Mutating an antibody Fv against Fe2+ transport system protein A

The target was Fe2+ transport system protein A from an unclassified Rhodospirillaceae bacterium. All structures here are computed, and every verdict on binding comes from calculation, not experiment.

Target sequence: MQNSQMEALTLADLGPGQSGCVVKVADDALGHNLAAMGLVRGATVSLNRTAPMGNPRIYAIKGYQLSLRNEDARKVLLRLS

Starting Fv: VH: QVQLQQSGPELVKPGASVKMSCKASGYTFIVYDIGWVKQRTGQGLEWIGEILPLFDRIYYNEKFKDKATLTADKSSNTAYMQLSSLTSEDSAVYFCARRKVGDEKEFEYWGQGTTVTVSS VL: DIELTQSPASLSASVGETVTITCRASGNIKGYLAWYQQKQGKSPQLLVYKASNLEDGVPSRFSGSGSGTQYSLKINSLQPEDFGSYYCQHGYTYSTITFGGGTKLEIK

Predicted complex (target, then binder):
Amino acid sequence: MQNSQMEALTLADLGPGQSGCVVKVADDALGHNLAAMGLVRGATVSLNRTAPMGNPRIYAIKGYQLSLRNEDARKVLLRLS
Amino acid sequence: QVQLQQSGPELVKPGASVKMSCKASGYTFIVYDIGWVKQRTGQGLEWIGEILPLFDRIYYNEKFKDKATLTADKSSNTAYMQLSSLTSEDSAVYFCARRKVGDEKEFEYWGQGTTVTVSS
Amino acid sequence: DIELTQSPASLSASVGETVTITCRASGNIKGYLAWYQQKQGKSPQLLVYKASNLEDGVPSRFSGSGSGTQYSLKINSLQPEDFGSYYCQHGYTYSTITFGGGTKLEIK
């Protein structure tokens, strides 16, 4: 299916089983901590699972899982893979 | 409590431009998409586009990309839409709305609308 | 782009009746469909997201269903406050956002 725009979305907007490539992370203290954990430009991240109430969500990054609240995940910009 | 407060009604002439505002409160403005929706009198809804203020990421409906310009001012928690080269087809109510979280593009919170009337 | 066709365009019903509004998509939208209520002179309000999930605060007499290209909004035991216009909406990560043409629900 053809899409007229290249989609860039926040990590919190990733759907089940989707993966994305990090484009940008916010330049604040949380963003620096996430970068130290491997959430850097070019890194692949996928949605692993969601807590029962939809928040937090569990993401897979290079062999680890990372739990992020949706507000924090919105500080990571992705492009779908 | 989440609120989107839109600017007041506009009466404008054909060929002019208009810029309307959507002031957000009750949430972290910069990390949620704000979408814009057009509704002509007695008609349905049309999506114009959306902006994610933190990253200045903007998407337009192709139909509106030469008509609408979306911006945001992070310091005032305000999103803006400018409409250019106005015609009678642009007379409508324009809503701003905040996206719900997820891969489905629903709007959970809506402003009250700004009425634009284009007349000679 | 996905087109959404709502039917009926208008509907009259009495308080206490059960009504169903339909939305047909021009292609498979995989459950990525929402329903909105808009009362006269007001902004739209989200009722249902992802075909069948009720938004918080929406009365349980509302229900959404469907898959593929066919979706429905059902209102059981219609109340006076339920009249107005209803819109379906599709949007997904890599598609444009599309609205149906609307259904006007009037009380007999």

Heavy- and light-chain residues carry the prefixes H: and L:, and target residues carry none. Numbering runs sequentially along each chain, not by an antibody scheme.

In the starting model, CDR-H1 and CDR-H3 met the target's helical stretch from N70 to K75. CDR-H2 lay against K75 and the strand residues K24, V25 and L77, and also reached M6 and A8. CDR-L3 touched N3 and L9. Each step mutated the baseline, meaning the best design so far, and was compared with it.

Step 1. H:L52F + H:L54I + L:S95T changed two CDR-H2 leucines and a CDR-L3 serine. H:L52 had grazed T10, H:L54 had rested on K75, and L:S95 had no stable contact. The calculation rated the variant level with the baseline, which stayed. H:F52 packed on T10 and H:I54 added A26, but L:T95 found no partner and H:D103 lost G15. The gains and the loss may have cancelled.

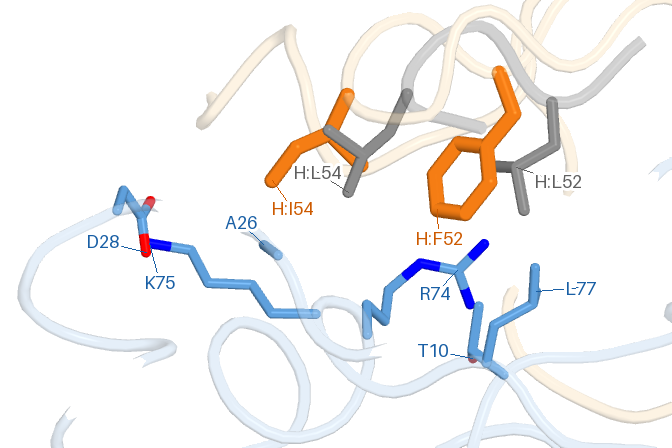
H:L52F and H:L54I near T10, A26 and K75, with old side chains gray, new ones orange and target residues blue. Throughout, dashed lines are the polar contacts of just the one model drawn; a bond that most other predictions lack is treated as absent in the text.

Step 2. H:V31A shortened a CDR-H1 valine that lay against K75 and hydrogen-bonded to R74 through its backbone. The variant underperformed in silico and was dropped. It could not be placed reliably on the target. Alanine keeps the same backbone, so the lost side-chain packing was the likelier cause.

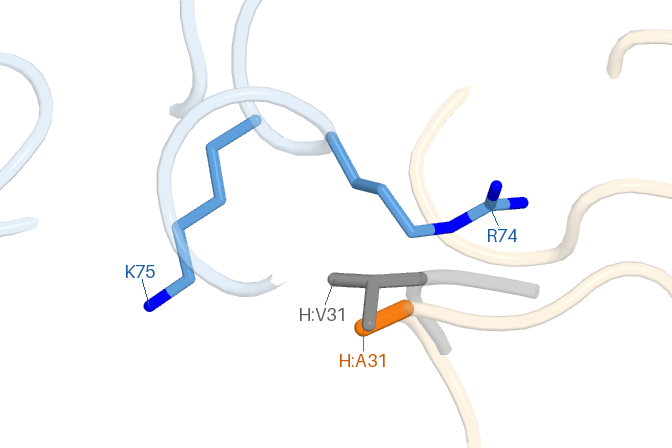
H:V31A beside R74 and K75.

Step 3. H:V101I added one carbon to a CDR-H3 residue that sat on N70 and R74. The calculation favored it, and it became the baseline. H:I101 kept those contacts and also reached E71. Elsewhere, H:Y59 left M6 and H:R57 came near the like-charged R74. Isoleucine probably covered more of the helix while preserving valine's branching next to the backbone.

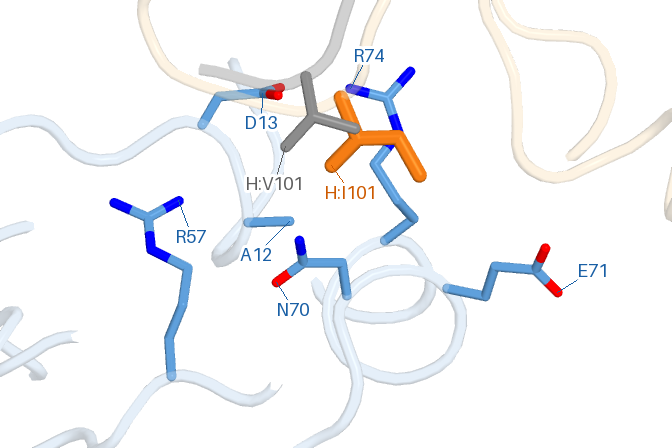
H:V101I with N70, E71 and R74.

Step 4. H:R57K swapped one positive side chain for another in CDR-H2. The arginine had hydrogen-bonded to the backbone of A8 and lay close to R74. Lysine was strongly disfavored by the calculation and was not kept. No dependable pose emerged. Since the charge was unchanged, arginine's longer reach and flat, hydrogen-bonding guanidinium group probably mattered.

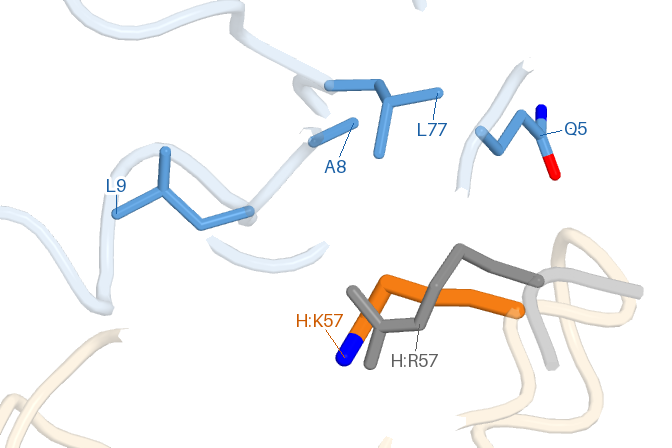
H:R57K near Q5, A8 and L9.

Step 5. H:F55V replaced the CDR-H2 ring that lay across K24, V25, K75 and L77. In silico, the variant underperformed by a wide margin, so the phenylalanine stayed. The modelling settled on no clear binding position. Lysine stems and leucine can offer a broad nonpolar surface, and valine was probably too small to cover it.

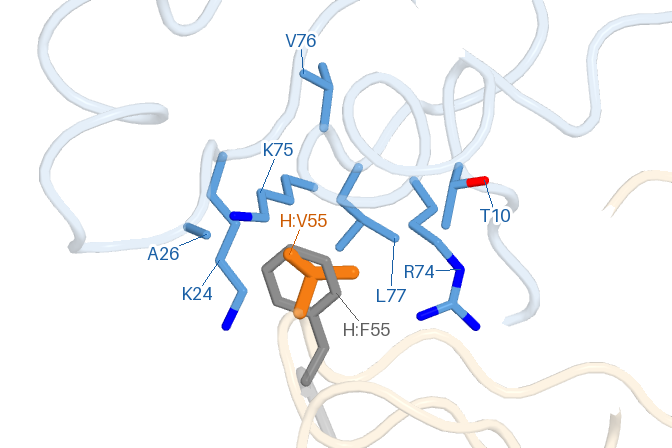
H:F55V facing K24, K75 and L77.

Step 6. H:R57L + H:I101K + L:Y94A altered three loops. H:R57 had bonded to the A8 backbone, and H:I101 had covered N70, E71 and R74. L:Y94 had packed against E7 and L80 and hydrogen-bonded to their backbones. The calculation heavily disfavored the set, and it was discarded. With no trustworthy pose, blame could not be divided. Removing a hydrogen-bond donor, adding positive charge beside R74 and deleting a ring could each have hurt.

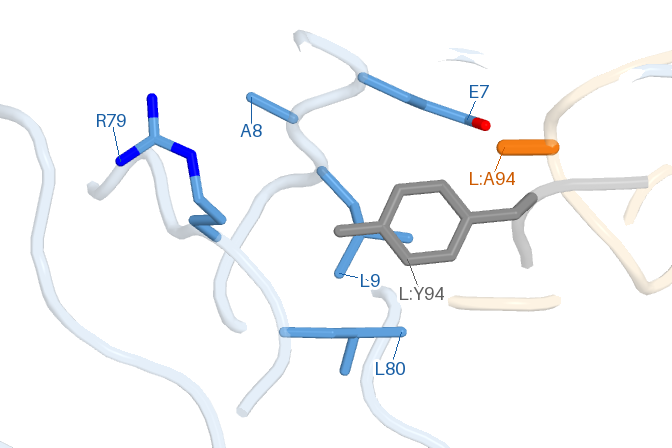
L:Y94A laid onto the baseline's pose, near E7, L9 and L80.

Step 7. H:D33V + H:F55I + L:Y94S replaced an acid and two rings. H:D33, in CDR-H1, formed a salt bridge with R74 in this baseline. H:F55 covered the patch around L77, and L:Y94 met E7 and L80. This combination underperformed badly in silico and was set aside. Its placement was uncertain. Losing the H:F55 ring might have been enough, judging from step 5, but no mutation was isolated.

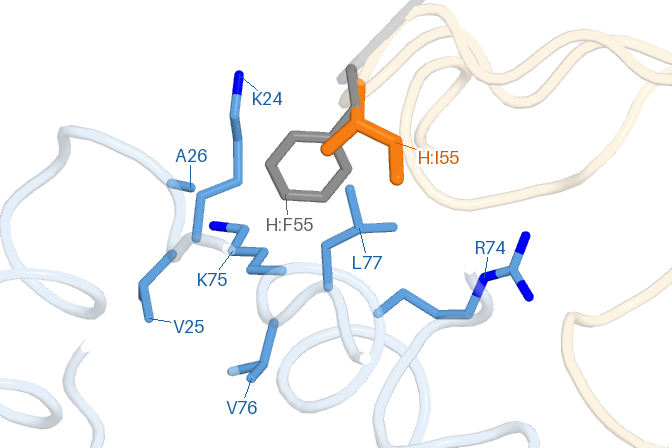
H:F55I laid onto the baseline's pose, near K24, K75 and L77.

Step 8. H:G102I put a branched side chain on a CDR-H3 glycine that only brushed A12, D13 and the target's R57. The calculation came out strongly against it, and glycine remained. No reliable complex was predicted. There may have been no room for the side chain, or the loop may have needed a backbone shape that glycine adopts most easily.

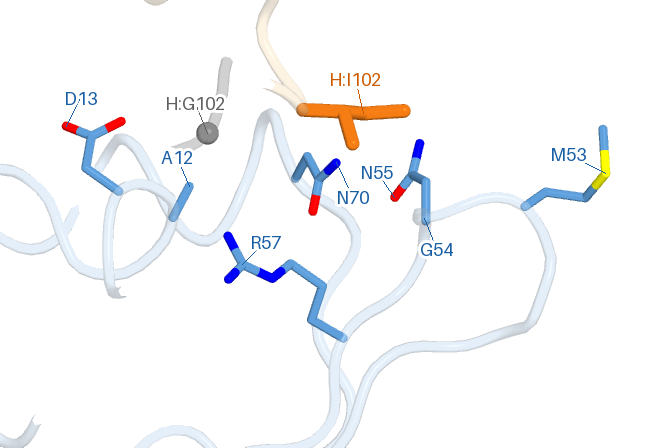
H:G102I laid onto the baseline's pose, near target residues A12, D13 and R57.

Step 9. H:D33W exchanged the aspartate paired with R74 for a large neutral ring. It underperformed severely in silico and went no further. The model gave no firm pose. Tryptophan removed the salt bridge, as valine had in step 7, which suggested a need for the negative charge, although its bulk could also have interfered.

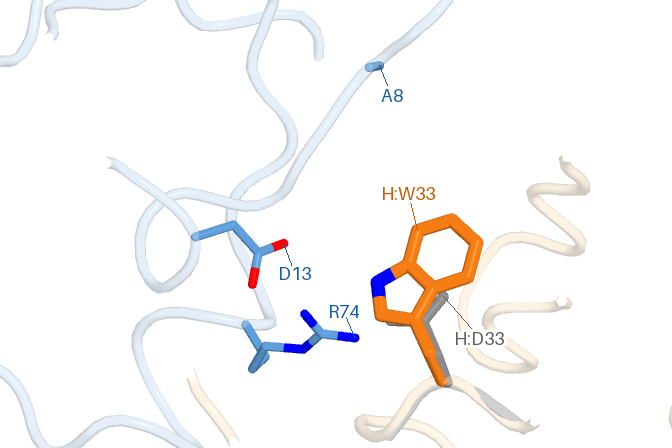
H:D33W laid onto the baseline's pose, near A8, D13 and R74.

Step 10. L:Y92V removed a CDR-L3 ring that lightly touched G15 and Q18. The calculation showed no real preference, and the baseline was retained. L:V92 made no lasting target contact. The tyrosine had apparently contributed little, unlike the closely packed ring of H:F55.

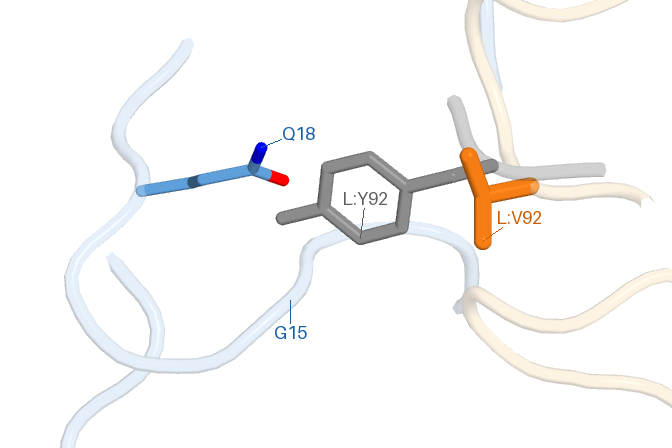
L:Y92V near G15 and Q18.

Step 11. H:G102Q gave a flexible, polar side chain to the glycine skimming A12, D13 and the target's R57. The mutation was sharply disfavored by the calculation and abandoned. Its binding position was unresolved. Glutamine and isoleucine differ greatly in polarity, so their shared outcome pointed to space or backbone geometry as the constraint.

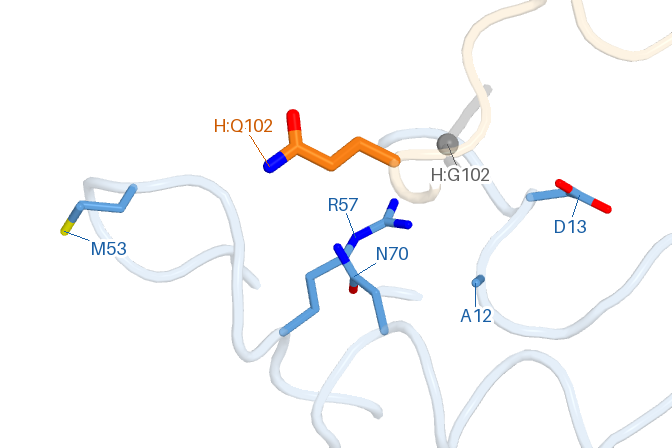
H:G102Q beside target residues A12, D13 and R57.

Step 12. H:V31E + H:L52S + H:I101L changed all three heavy-chain CDRs. H:V31 had packed on E71, R74 and K75, H:L52 had grazed T10 and R74, and H:I101 had covered N70, E71 and R74. The trio greatly underperformed the baseline in silico and was rejected. No convincing pose was found. A glutamate near E71 and altered packing around R74 were plausible costs, but their effects could not be separated.

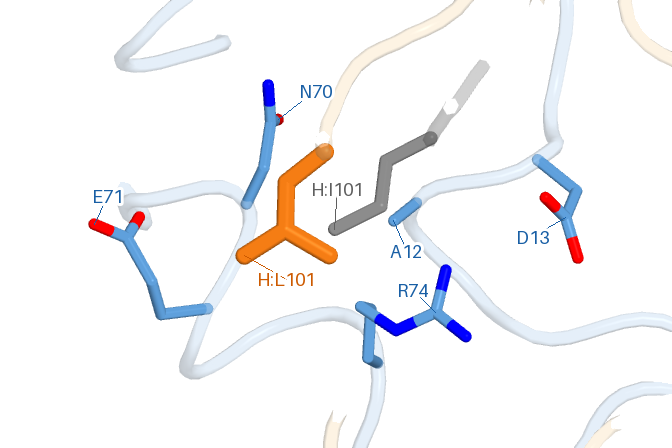
H:I101L near N70, E71 and R74.

Step 13. H:F55W enlarged the ring resting on K24, V25, K75 and L77. Tryptophan outperformed phenylalanine in silico and was carried forward. H:W55 kept those contacts, added A26 and hydrogen-bonded to the R74 backbone. H:R57 gained packing on A8 and a salt bridge with D13, and L:T93 bonded to the D13 backbone. Meanwhile, H:L54 lost A26 and L:Y94 lost its bond to L80. The indole probably helped by pairing a wider face with an NH donor, neither of which valine or isoleucine offered.

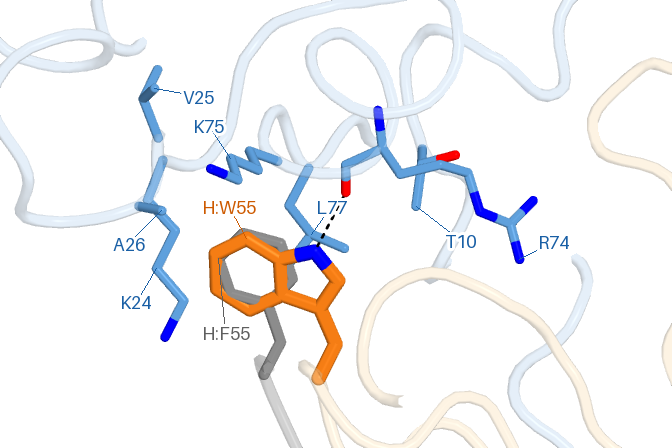
H:F55W with K24, A26, R74, K75 and L77.

Step 14. H:D103E lengthened a CDR-H3 acid that lay against G15. The result was a tie in silico, leaving the baseline unchanged. H:E103 kept G15 and formed a salt bridge with the target's R57, while L:Y94 gained E7 and H:Y59 lost Q5. The bridge may have been too exposed to water to add much.

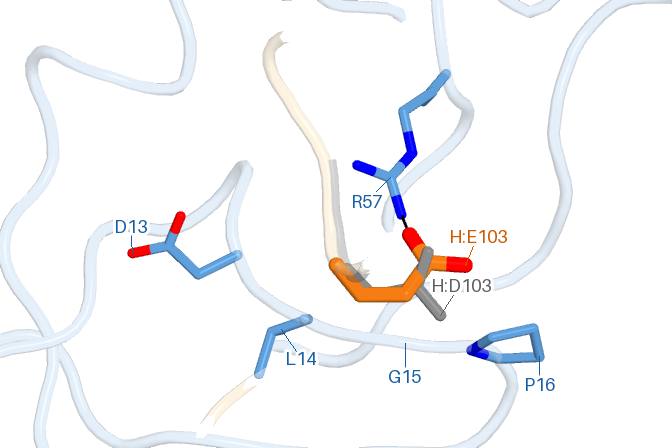
H:D103E near G15 and the target's R57.

Step 15. L:K30N + L:Y94F + L:T96G changed only the light chain. L:Y94 had packed on L9 and L80, whereas L:K30 in CDR-L1 and L:T96 in CDR-L3 had no persistent contacts. The set was favored by the calculation and became the baseline. L:F94 extended its packing to M1 and Q18, L:T93 lost L9, and L:N30 and L:G96 made no stable contacts. A ring without a hydroxyl may have suited this largely nonpolar patch, but the other two mutations could have helped indirectly, so the credit belonged to the set.

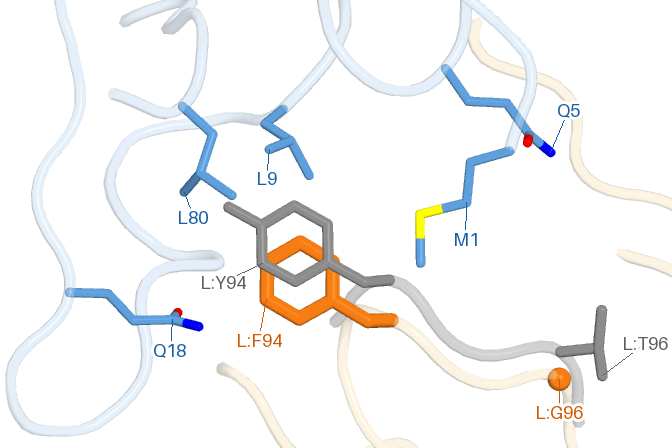
L:Y94F and L:T96G near M1, L9, Q18 and L80.

Step 16. H:D103E was applied to the new baseline, where the aspartate still lay against G15. The calculation again barely distinguished the two, and aspartate stayed. Glutamate once more kept G15 and bridged to the target's R57. In both backgrounds, an extra salt bridge did not translate into better predicted binding.

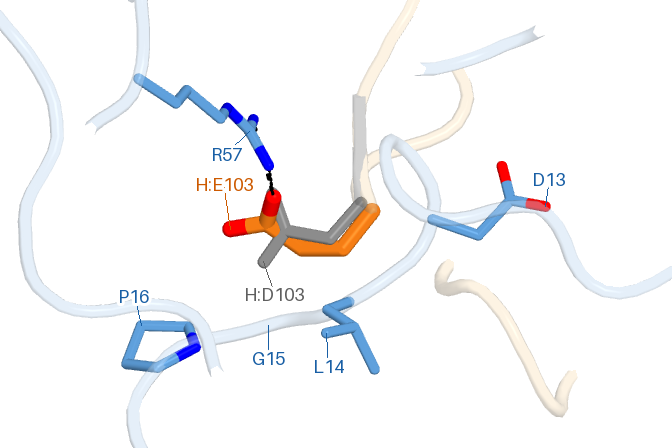
H:D103E beside G15, P16 and the target's R57.

The best design was the one from step 15, carrying H:F55W + H:V101I + L:K30N + L:Y94F + L:T96G. It far outperformed the start in silico, and its interface was predicted with confidence.

Final Fv: VH: QVQLQQSGPELVKPGASVKMSCKASGYTFIVYDIGWVKQRTGQGLEWIGEILPLWDRIYYNEKFKDKATLTADKSSNTAYMQLSSLTSEDSAVYFCARRKIGDEKEFEYWGQGTTVTVSS VL: DIELTQSPASLSASVGETVTITCRASGNINGYLAWYQQKQGKSPQLLVYKASNLEDGVPSRFSGSGSGTQYSLKINSLQPEDFGSYYCQHGYTFSGITFGGGTKLEIK

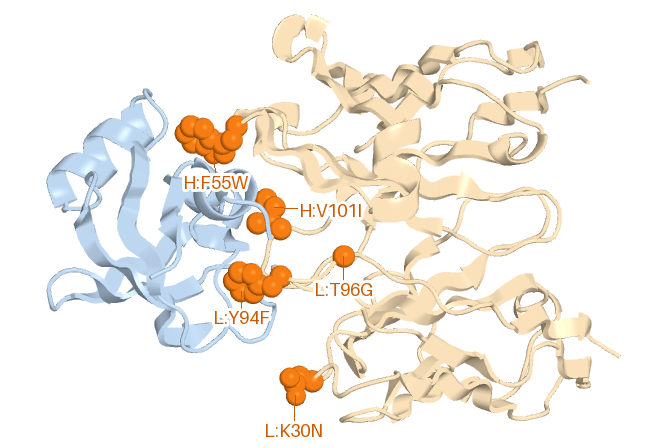
The final complex, with the target pale blue, the binder pale orange and side chains that differ from the start as orange spheres.

The predictions favored a binder built around R74 and its helix. That meant branched nonpolar side chains at H:31 and H:101, with isoleucine ahead of valine at the latter, and aspartate at H:33 to pair with R74. The neighboring patch of K24, A26, K75 and L77 called for a large aromatic at H:55, preferably tryptophan, which also bonded to the R74 backbone. Arginine at H:57 linked A8 and D13, and glycine was preferred at H:102. Phenylalanine at L:94 covered M1, L9, Q18 and L80, though it was only tested alongside other mutations.

The calculations argued against shrinking H:31 or H:55, replacing the H:33 acid, substituting lysine at H:57, or adding bulk at H:102. Swapping L:Y92 for valine or lengthening H:D103 made little predicted difference. The favored designs instead extended packing at positions that already touched the target.